The target is the toxin CcdB from Myxococcota.

Target sequence: MAQFDVYKNVRGGKFSLLLDVQTDLLARLATRVVVPMATVKQYGATPISRLNPIFKIQGARYVLVFQELAAIEANGLGEQVGTLAAHRAELVAALDLLLTGI

Starting nanobody (VHH) binder, numbered sequentially along its chain: QVQLQESGGGLVQSGGSLRLSCAASRNISSFDTMGWYRQAPGNQRELVASIDFKGRAKYVDSVKGRFTISRDIAENTVYLQMNSLNPEDTAVYYCKGTYKGLTRILNYWGKGTQVTVSS

The two are predicted to dock like this:
Amino acid sequence: MAQFDVYKNVRGGKFSLLLDVQTDLLARLATRVVVPMATVKQYGATPISRLNPIFKIQGARYVLVFQELAAIEANGLGEQVGTLAAHRAELVAALDLLLTGI
Amino acid sequence: QVQLQESGGGLVQSGGSLRLSCAASRNISSFDTMGWYRQAPGNQRELVASIDFKGRAKYVDSVKGRFTISRDIAENTVYLQMNSLNPEDTAVYYCKGTYKGLTRILNYWGKGTQVTVSS
């Protein structure tokens, strides 16, 4: 379990994947802060620039819905399906926009 | 604040048709489920039809084959096409939207629109 790993959402629904955005320094906490991910088709709305980046995971395009992040219990994270660590700059930019406005 | 506004109700003769609309103030694609409920005088509010985020519809048995739920994501509107109406369909019809976030479930209701079916 590392920062920016992508997991299946055990609860299912339109947010089928979860992005773990919690720092590895806090890996022992019982919760993880996650950003929900929905396919572009199922999200349906126009993604907000910088806040809702889109990445391909296992052949499907997913919108990262940063404005809907939440802390969840670690048992809500299912099987790991990938990582977005290579896109750290874009992910941090979305968090910066959400939390600080710059 | 999500707001839902129903329209298209009114008086119609038995056997007639009406199309109800539910306009949302926000993108309806963000709802996990949208649906129509109805309440006749002296009865509990009951589900009529629902449509989920994948576009899959469900209906109560009494309206199957007569009613069709649909949505127009571009117009942020959910529809209920009501055909072959009979007096037992007389009720106030309510639009409902359900948003399922990571940690919470939120339900939004419209104020309702009256449908009256005369013989």
């Amino acid at each position: 379990m590392a920062q920016f790993d992508v997991y299946k959402n055990v609860r299912g629904g339109k947010f089928s994947l979860l992005l773990d955005v919690q720092t590895d320094l806090l890996a022992r906490l019982a919760t993880r802060v996650v950003v929900p991910m929905a396919t572009v088709k199922q999200y349906g709305a126009t993604p907000i620039s910088r806040l809702n980046p889109i990445f391909k995971i296992q052949g499907a395009r997913y919108v990262l819905v940063f404005q809907e992040l939440a802390a969840i219990e670690a048992n809500g994270l299912g099987e790991q399906v990938g990582t977005l660590a290579a896109h750290r700059a874009e992910l941090v930019a979305a968090l910066d926009l959400l939390l600080t406005g710059i | 604040q999500v707001q839902l506004q129903e329209s298209g109700g009114g008086l119609v003769q038995s056997g007639g048709s009406l199309r109800l609309s539910c306009a949302a103030s926000r993108n309806i694609s963000s709802f996990d489920t949208m649906g129509w409920y109805r309440q006749a005088p002296g009865n509990q509010r009951e589900l009529v039809a629902s449509i989920d985020f994948k576009g899959r519809a469900k209906y109560v048995d009494s309206v199957k084959g007569r009613f069709t739920i649909s949505r127009d994501i571009a117009e942020n509107t959910v529809y209920l096409q009501m055909n072959s109406l009979n007096p037992e369909d007389t009720a106030v019809y309510y639009c409902k939207g359900t948003y399922k976030g990571l940690t919470r479930i939120l339900n939004y209701w419209g104020k309702g629109t009256q449908v009256t079916v005369s013989s």

All structures here are predicted, and the binding outcomes are computed from them rather than measured.

## Round 1: Y99L

The mutation Y99L, in the binder's CDR3 loop, is predicted to weaken binding. Tyr99 lies against the target's Lys14 and hydrogen-bonds to its Glu68, whereas the leucine variant cannot be placed on the target with confidence. Leucine is hydrophobic like the tyrosine ring but has no polar group to offer a carboxylate, which may explain the loss. The starting design remains the parent sequence, the one on which the next mutations are made.

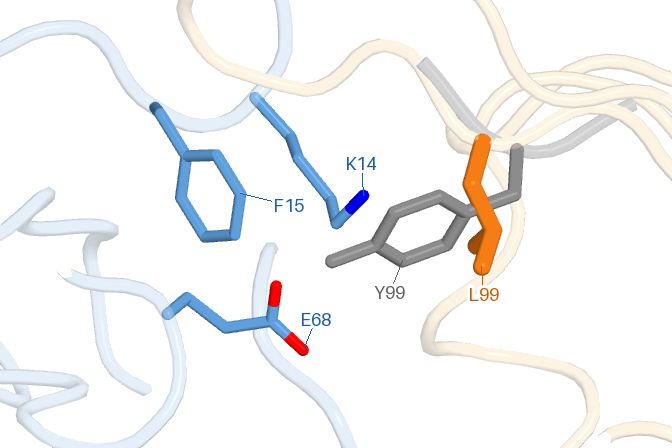
Y99L beside target Lys14, Phe15 and Glu68, with the old side chain in gray, the new one in orange and target residues in blue. Only one of the repeated predictions is pictured each time, with dashes for its possible hydrogen bonds; the text counts only contacts that most of the models share.

## Round 2: S30P/K100Q

Predicted affinity rises with S30P/K100Q. In CDR1, Pro30 keeps the backbone hydrogen bond that serine makes to target Lys14 and adds packing against target Tyr43. In CDR3, the bond from Lys100's backbone to target Lys14 gives way to one between Gln100 and the backbone of target Arg11. Binder Ser29 loses its hydrogen bond to the Tyr43 backbone.

Proline may help by stiffening the loop and supplying nonpolar surface, and glutamine by removing positive charge near basic target residues. Their contributions cannot be separated, and both enter the parent sequence.

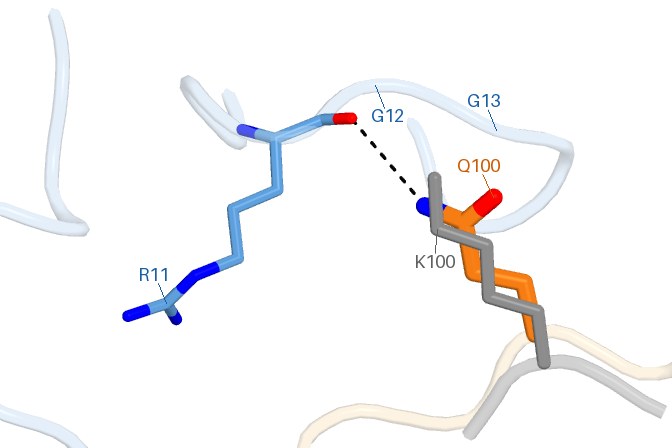
K100Q with target Arg11, Gly12 and Gly13.

## Round 3: S29L

S29L, in CDR1, is predicted to stabilize the complex. Ser29 now only grazes target Lys14 and Tyr43, while leucine reaches far enough to rest against target Tyr43 and Glu68. The gain belongs to this mutation alone, and probably comes from covering part of the aromatic ring and the glutamate's carbon chain. Leu29 is carried forward.

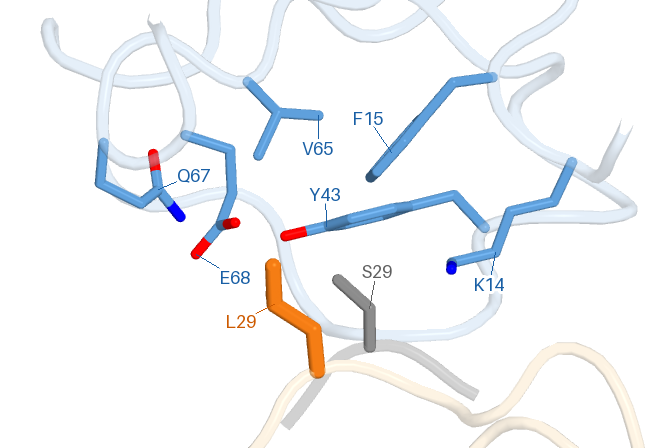
S29L among target residues including Lys14, Tyr43 and Glu68.

## Round 4: P30S/Q100K

Restoring the starting residues with P30S/Q100K brings a large predicted loss. Ser30 retains the backbone hydrogen bond to target Lys14 but not the packing that proline now has against target Ala45. Position 100 makes only glancing contact, whether glutamine or lysine.

Elsewhere, binder Leu29 comes away from target Tyr43 and Glu68. New contacts from binder Asn27 to target Gly44 and from binder Tyr99 to Glu68 do not compensate. One reading is that Pro30 helps position its neighbors in the loop. The parent sequence keeps Pro30 and Gln100.

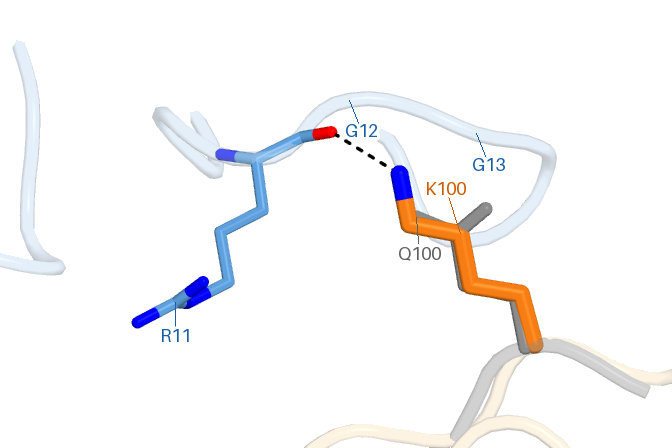
Q100K with target Arg11, Gly12 and Gly13.

## Round 5: L29F/D32S

Computed binding goes down sharply with the CDR1 pair L29F/D32S, and neither mutation is kept. In the parent sequence, Leu29 contacts target Tyr43 and Glu68, while Asp32 holds target Lys14 through packing, a salt bridge and a hydrogen bond to its backbone. The variant has no dependable placement. Serine cannot replace the negative charge, and phenylalanine may fit poorly, so either could be responsible.

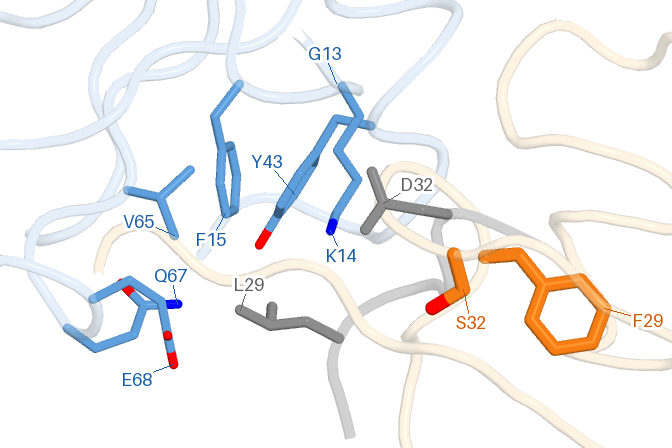
L29F/D32S laid onto the earlier design's pose, near target Lys14, Tyr43 and Glu68.

## Round 6: L29E

L29E is predicted to destabilize the complex. Glu29 still lies against target Tyr43 and Glu68, and even adds a hydrogen bond to target Gln67. However, it also brings a negative charge close to that of Glu68. Repulsion probably outweighs the new bond, a reminder to check the surroundings of any added charge. Leu29 stays.

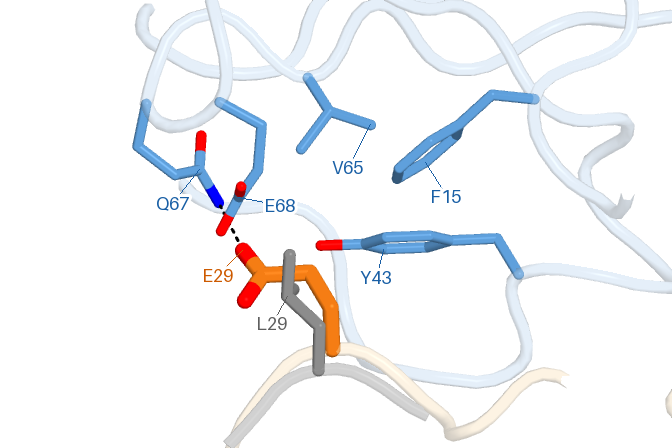
L29E near target Tyr43, Gln67 and Glu68.

## Round 7: Y99R

With Y99R, predicted affinity falls steeply. Binder Tyr99 sits against target Lys14 and Phe15 and hydrogen-bonds to target Glu68, but the arginine variant yields no reliable binding arrangement. Although arginine looks like a natural partner for Glu68, it would also put positive charge beside Lys14 and remove a ring from beside Phe15. Either effect could contribute, and the parent sequence is unchanged.

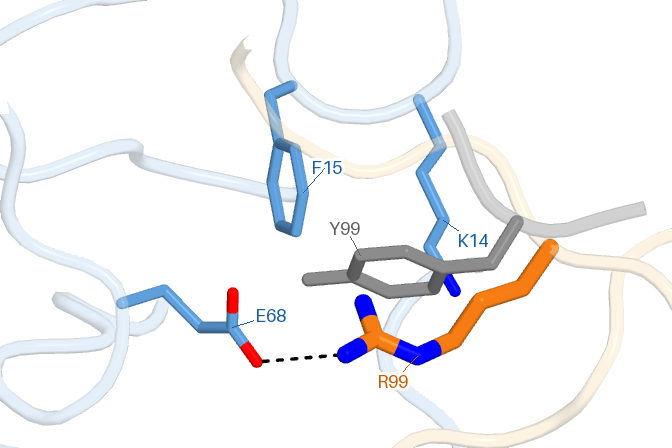
Y99R with target Lys14, Phe15 and Glu68.

## Round 8: L102A

Shortening a CDR3 side chain with L102A gives a predicted loss. Leu102 covers target Pro36 and Ala70, and its backbone hydrogen-bonds to target Arg11. Alanine keeps only the Pro36 contact, and a new bond from the backbone of binder Gln100 to target Lys14 does not make up the difference. This nonpolar patch appears to need more than a methyl group, so Leu102 is retained.

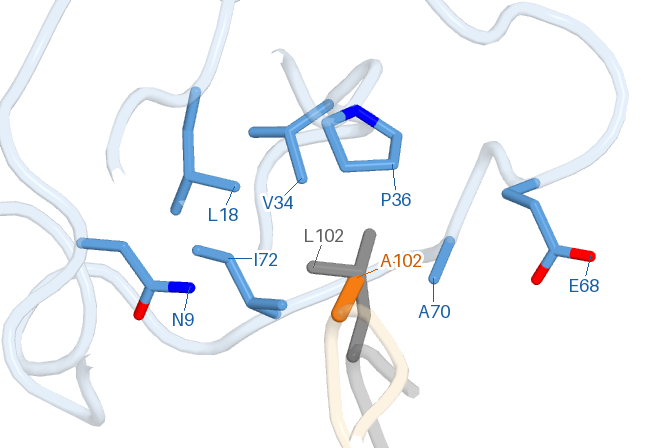
L102A among target residues including Leu18, Val34, Pro36 and Ala70.

## Round 9: P30S/I105V

P30S/I105V is predicted to weaken binding greatly and is discarded. Binder Pro30 contacts target Ala45 and bonds through its backbone to target Lys14, whereas binder Ile105 has no consistent contact with the target. The variant's position on CcdB is uncertain. Since round 4 also removes the proline, suspicion falls on P30S, though an indirect effect of Val105 cannot be excluded.

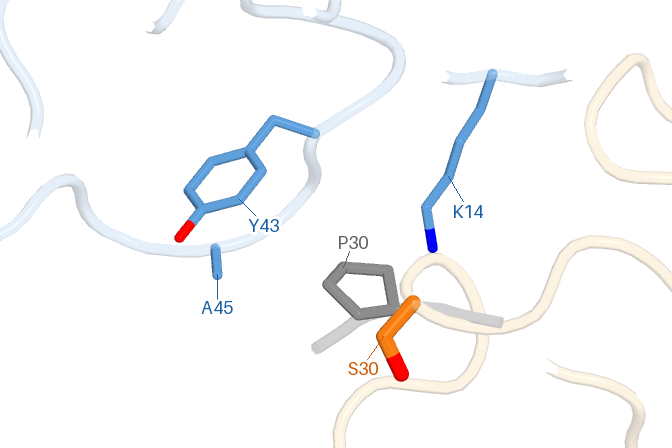
P30S with target Lys14, Tyr43 and Ala45.

## Round 10: K54R

K54R, in CDR2, leaves predicted affinity essentially unchanged. Lys54 merely brushes target Gln42, and arginine finds no lasting contact. Exchanging one long, positive side chain for another at the edge of the interface seems to matter little. The parent sequence keeps lysine.

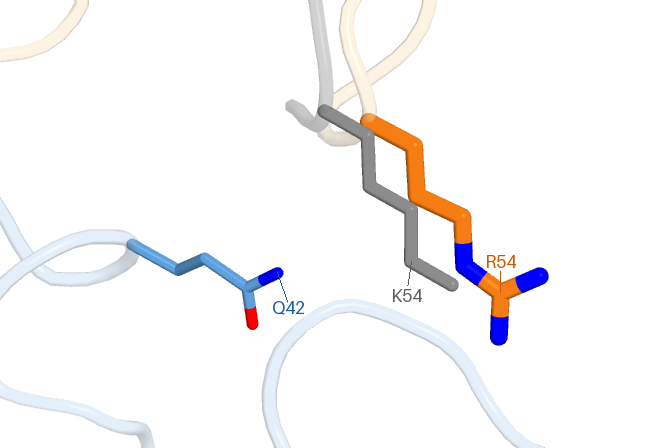
K54R beside target Gln42.

## Round 11: A57I/Y99H

Computed binding goes up with A57I/Y99H. Position 57, in CDR2, has no persistent target contact before or after. His99 preserves tyrosine's packing against target Phe15 and its hydrogen bond to target Glu68, and it hydrogen-bonds to target Lys14 where tyrosine only packs. A neutral histidine ring can both donate and accept, which plausibly suits a place between an acid and a base.

The CDR1 contacts change too. Binder Asn27 gains packing against target Ala45 and hydrogen bonds with target Thr46, while binder Leu29 loses its packing and binder Pro30 its backbone bond. His99 is the likelier source of the gain, but it is not tested alone. Both mutations join the parent sequence.

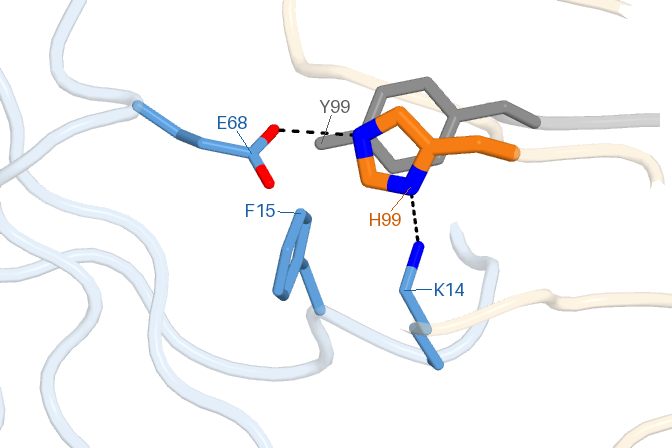
Y99H with target Lys14, Phe15 and Glu68.

## Round 12: P30S/H99Y

A large predicted loss follows P30S/H99Y. Binder Pro30 now nestles against target Lys14, Tyr43 and Ala45, and serine offers only a backbone hydrogen bond to Lys14 in exchange. Binder Tyr99 keeps the contacts with target Phe15 and Glu68 but lacks histidine's hydrogen bond to Lys14. Binder Asn27 also loses its hold on target Ala45 and Thr46. The pair is rejected, and the result again fits a role for proline in shaping CDR1, without isolating it.

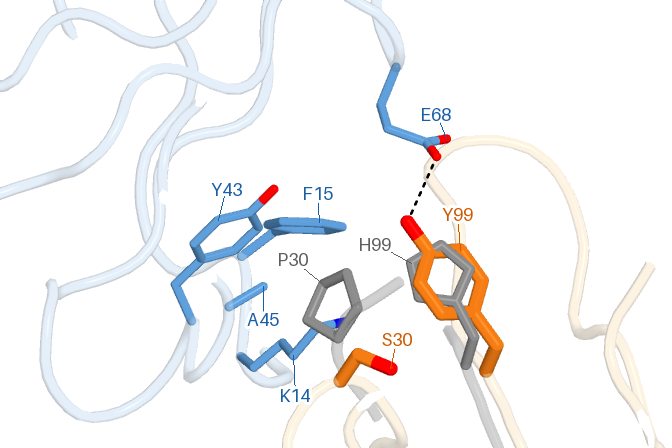
P30S/H99Y with target Lys14, Phe15, Tyr43, Ala45 and Glu68.

## Round 13: N27D/L29G

N27D/L29G is predicted to destabilize the complex severely. Binder Asn27 rests on target Ala45 and hydrogen-bonds with target Thr46, in part backbone to backbone. Aspartate keeps only a faint touch on Ala45. Position 29 is scarcely engaged as either leucine or glycine, yet neighboring Pro30 loses its Ala45 packing.

Aspartate lacks the amide's hydrogen-bond donor, and glycine makes a backbone more flexible, so both could loosen CDR1. Neither is carried forward.

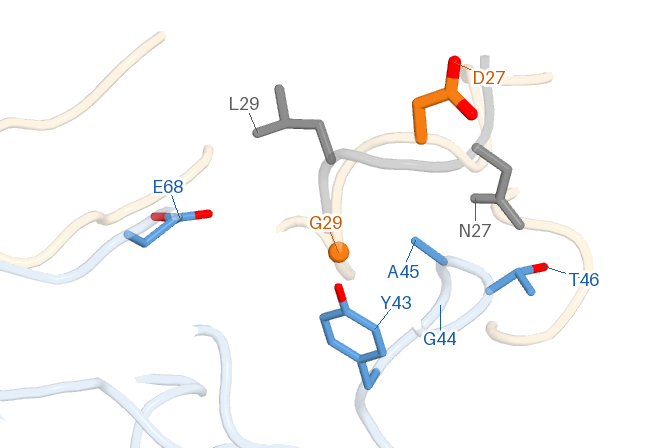
N27D/L29G near target Tyr43, Ala45 and Thr46.

## Round 14: F31I/L102N

Predicted affinity falls far below that of the parent sequence with F31I/L102N, which is set aside. Binder Phe31 only skims target Lys14, while binder Leu102 covers target Pro36 and Ala70. No trustworthy pose emerges for the variant. A polar amide is probably a poor match for that nonpolar patch, in keeping with round 8, but replacing Phe31 might also disturb the shape of CDR1.

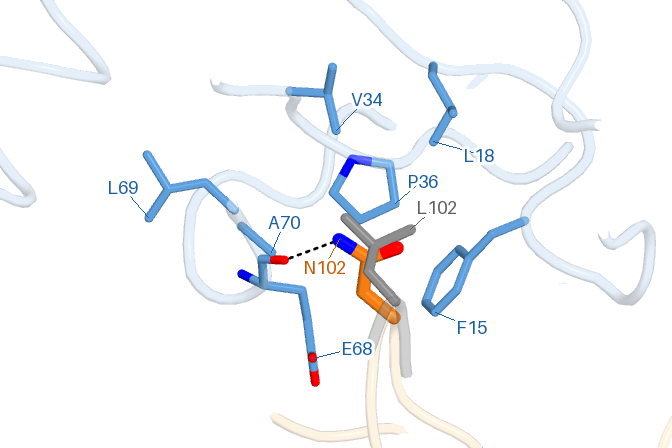
L102N among target residues including Leu18, Val34, Pro36 and Ala70.

## Round 15: N27D/G101I

N27D/G101I produces a large predicted loss and is not adopted. Binder Asn27 engages target Ala45 and Thr46, and Gly101 in CDR3 lightly touches target Phe15 and Glu68. The variant cannot be confidently positioned, so its contacts are unknown. N27D is shared with round 13, which makes it a suspect. Equally, a branched isoleucine may not tolerate the space or backbone angles that glycine does.

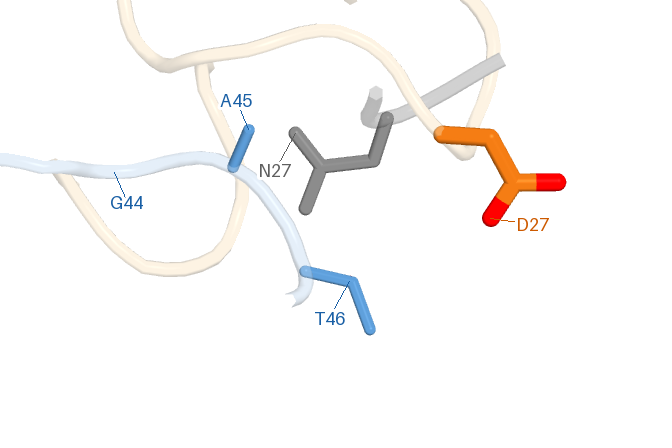
N27D laid onto the earlier design's pose, with target Gly44, Ala45 and Thr46.

## Round 16: L29I/L102I

Computed binding goes down with L29I/L102I. The local contacts do not explain this, because they become richer. Binder Ile29 packs against target Glu68, which leucine hardly reaches. Binder Ile102 keeps target Pro36 and Ala70, adds target Leu18, Val34 and Leu69, and bonds through its backbone to target Arg11. Binder Gln100 also gains hydrogen bonds to the target backbone at Arg11 and Gly12.

The cost may lie at binder Asn27, which loses its contacts with target Ala45 and Thr46. A mutation has to be judged across the whole interface, and both leucines stay.

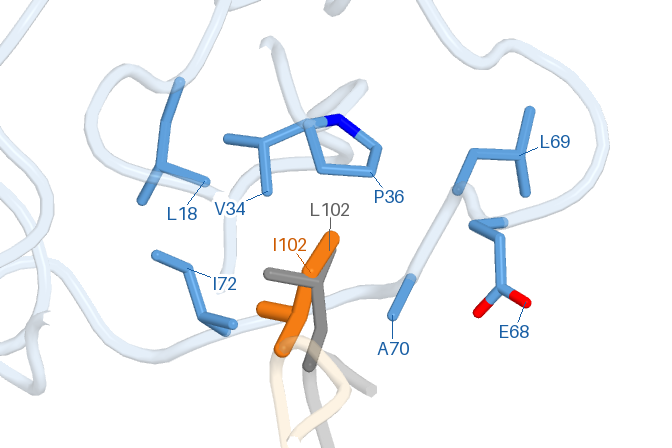
L102I among target residues including Leu18, Val34, Pro36, Leu69 and Ala70.

## Round 17: P30Q/H99L

P30Q/H99L is predicted to weaken binding by a wide margin, leaving the parent sequence as it is. It removes both the proline that lies against target Lys14, Tyr43 and Ala45 and the histidine that links target Lys14 and Glu68. The modelled complex is too uncertain to show what replaces them. Leucine's side chain cannot hydrogen-bond, as in round 1, and glutamine lacks proline's rigidity, so both may contribute.

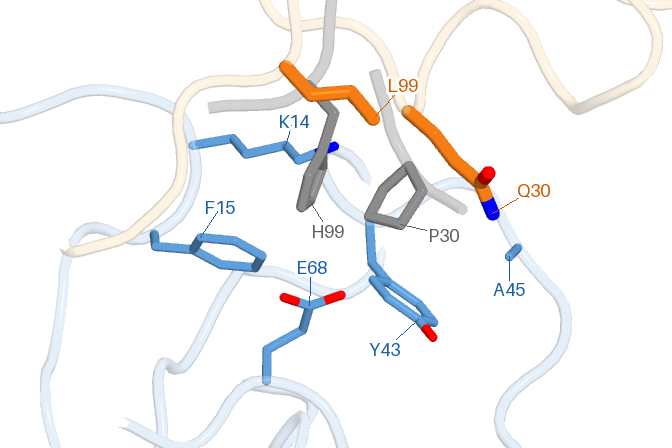
P30Q/H99L with target Lys14, Phe15, Tyr43, Ala45 and Glu68.

## Round 18: F53L

F53L alone makes predicted affinity fall sharply. Phe53, in CDR2, lies across target Gly13, Lys14 and Gln42, and with leucine the binder has no convincing placement. Hydrophobic character alone appears insufficient here: a broad, flat ring probably covers the glycine backbone and adjacent side chains better than a branched group can. Phe53 is kept.

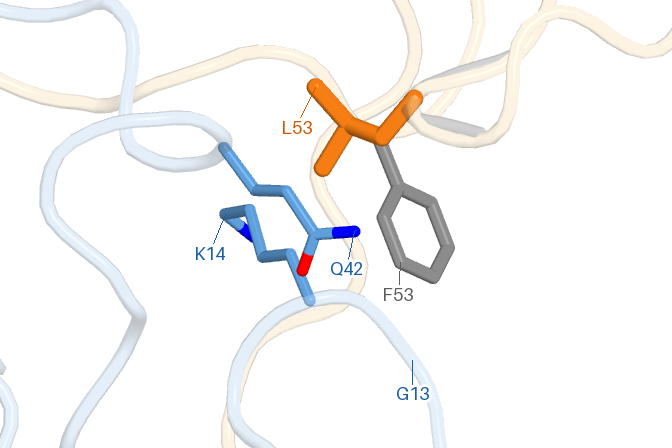
F53L laid onto the earlier design's pose, with target Gly13, Lys14 and Gln42.

## What the predictions favor

The best design is the parent sequence from round 11, which carries S29L/S30P/A57I/Y99H/K100Q. Its predicted binding is far stronger than that of the starting design, and its interface is modelled with moderate confidence.

Final sequence: QVQLQESGGGLVQSGGSLRLSCAASRNILPFDTMGWYRQAPGNQRELVASIDFKGRIKYVDSVKGRFTISRDIAENTVYLQMNSLNPEDTAVYYCKGTHQGLTRILNYWGKGTQVTVSS

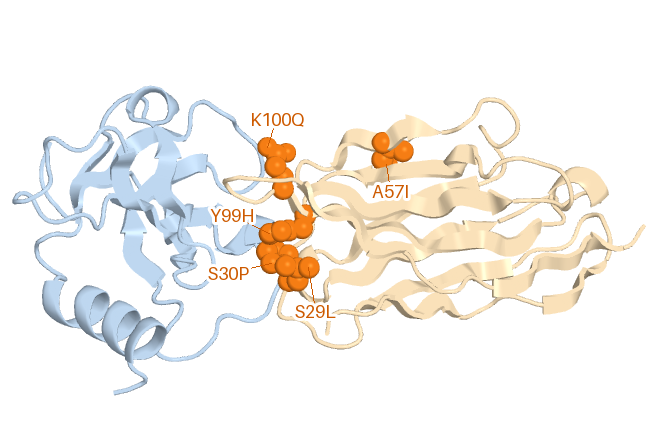
The whole final complex, with the target in pale blue, the binder in pale orange and side chains that differ from the start as orange spheres.

The predictions favor a binder that surrounds target Lys14 with all three CDR loops. Binder Asp32 supplies the opposite charge, Phe53 an aromatic face and Gln100 a backbone hydrogen bond. Position 99 does best with a ring that can hydrogen-bond to target Glu68, with histidine also bonding to Lys14 while resting on target Phe15.

Around this center, the favored binder has a rigid Pro30 against target Tyr43 and Ala45, a neutral amide at Asn27 beside target Thr46, and a sizeable nonpolar Leu102 over target Pro36 and Ala70. Its framework residue Asn76 also contacts target Gly44. Leucine is the preferred residue at binder position 29, although it makes little contact in the final model. The preferences at positions 27, 30, 32 and 100, and for histidine over tyrosine at 99, rest on paired mutations and are less certain.

On the binder, the predictions argue against negative charge at position 29 beside target Glu68, losing the ring at 53 or 99, a small or polar residue at 102, and replacing Pro30. They also disfavor changes that add local packing while releasing binder Asn27 from the target.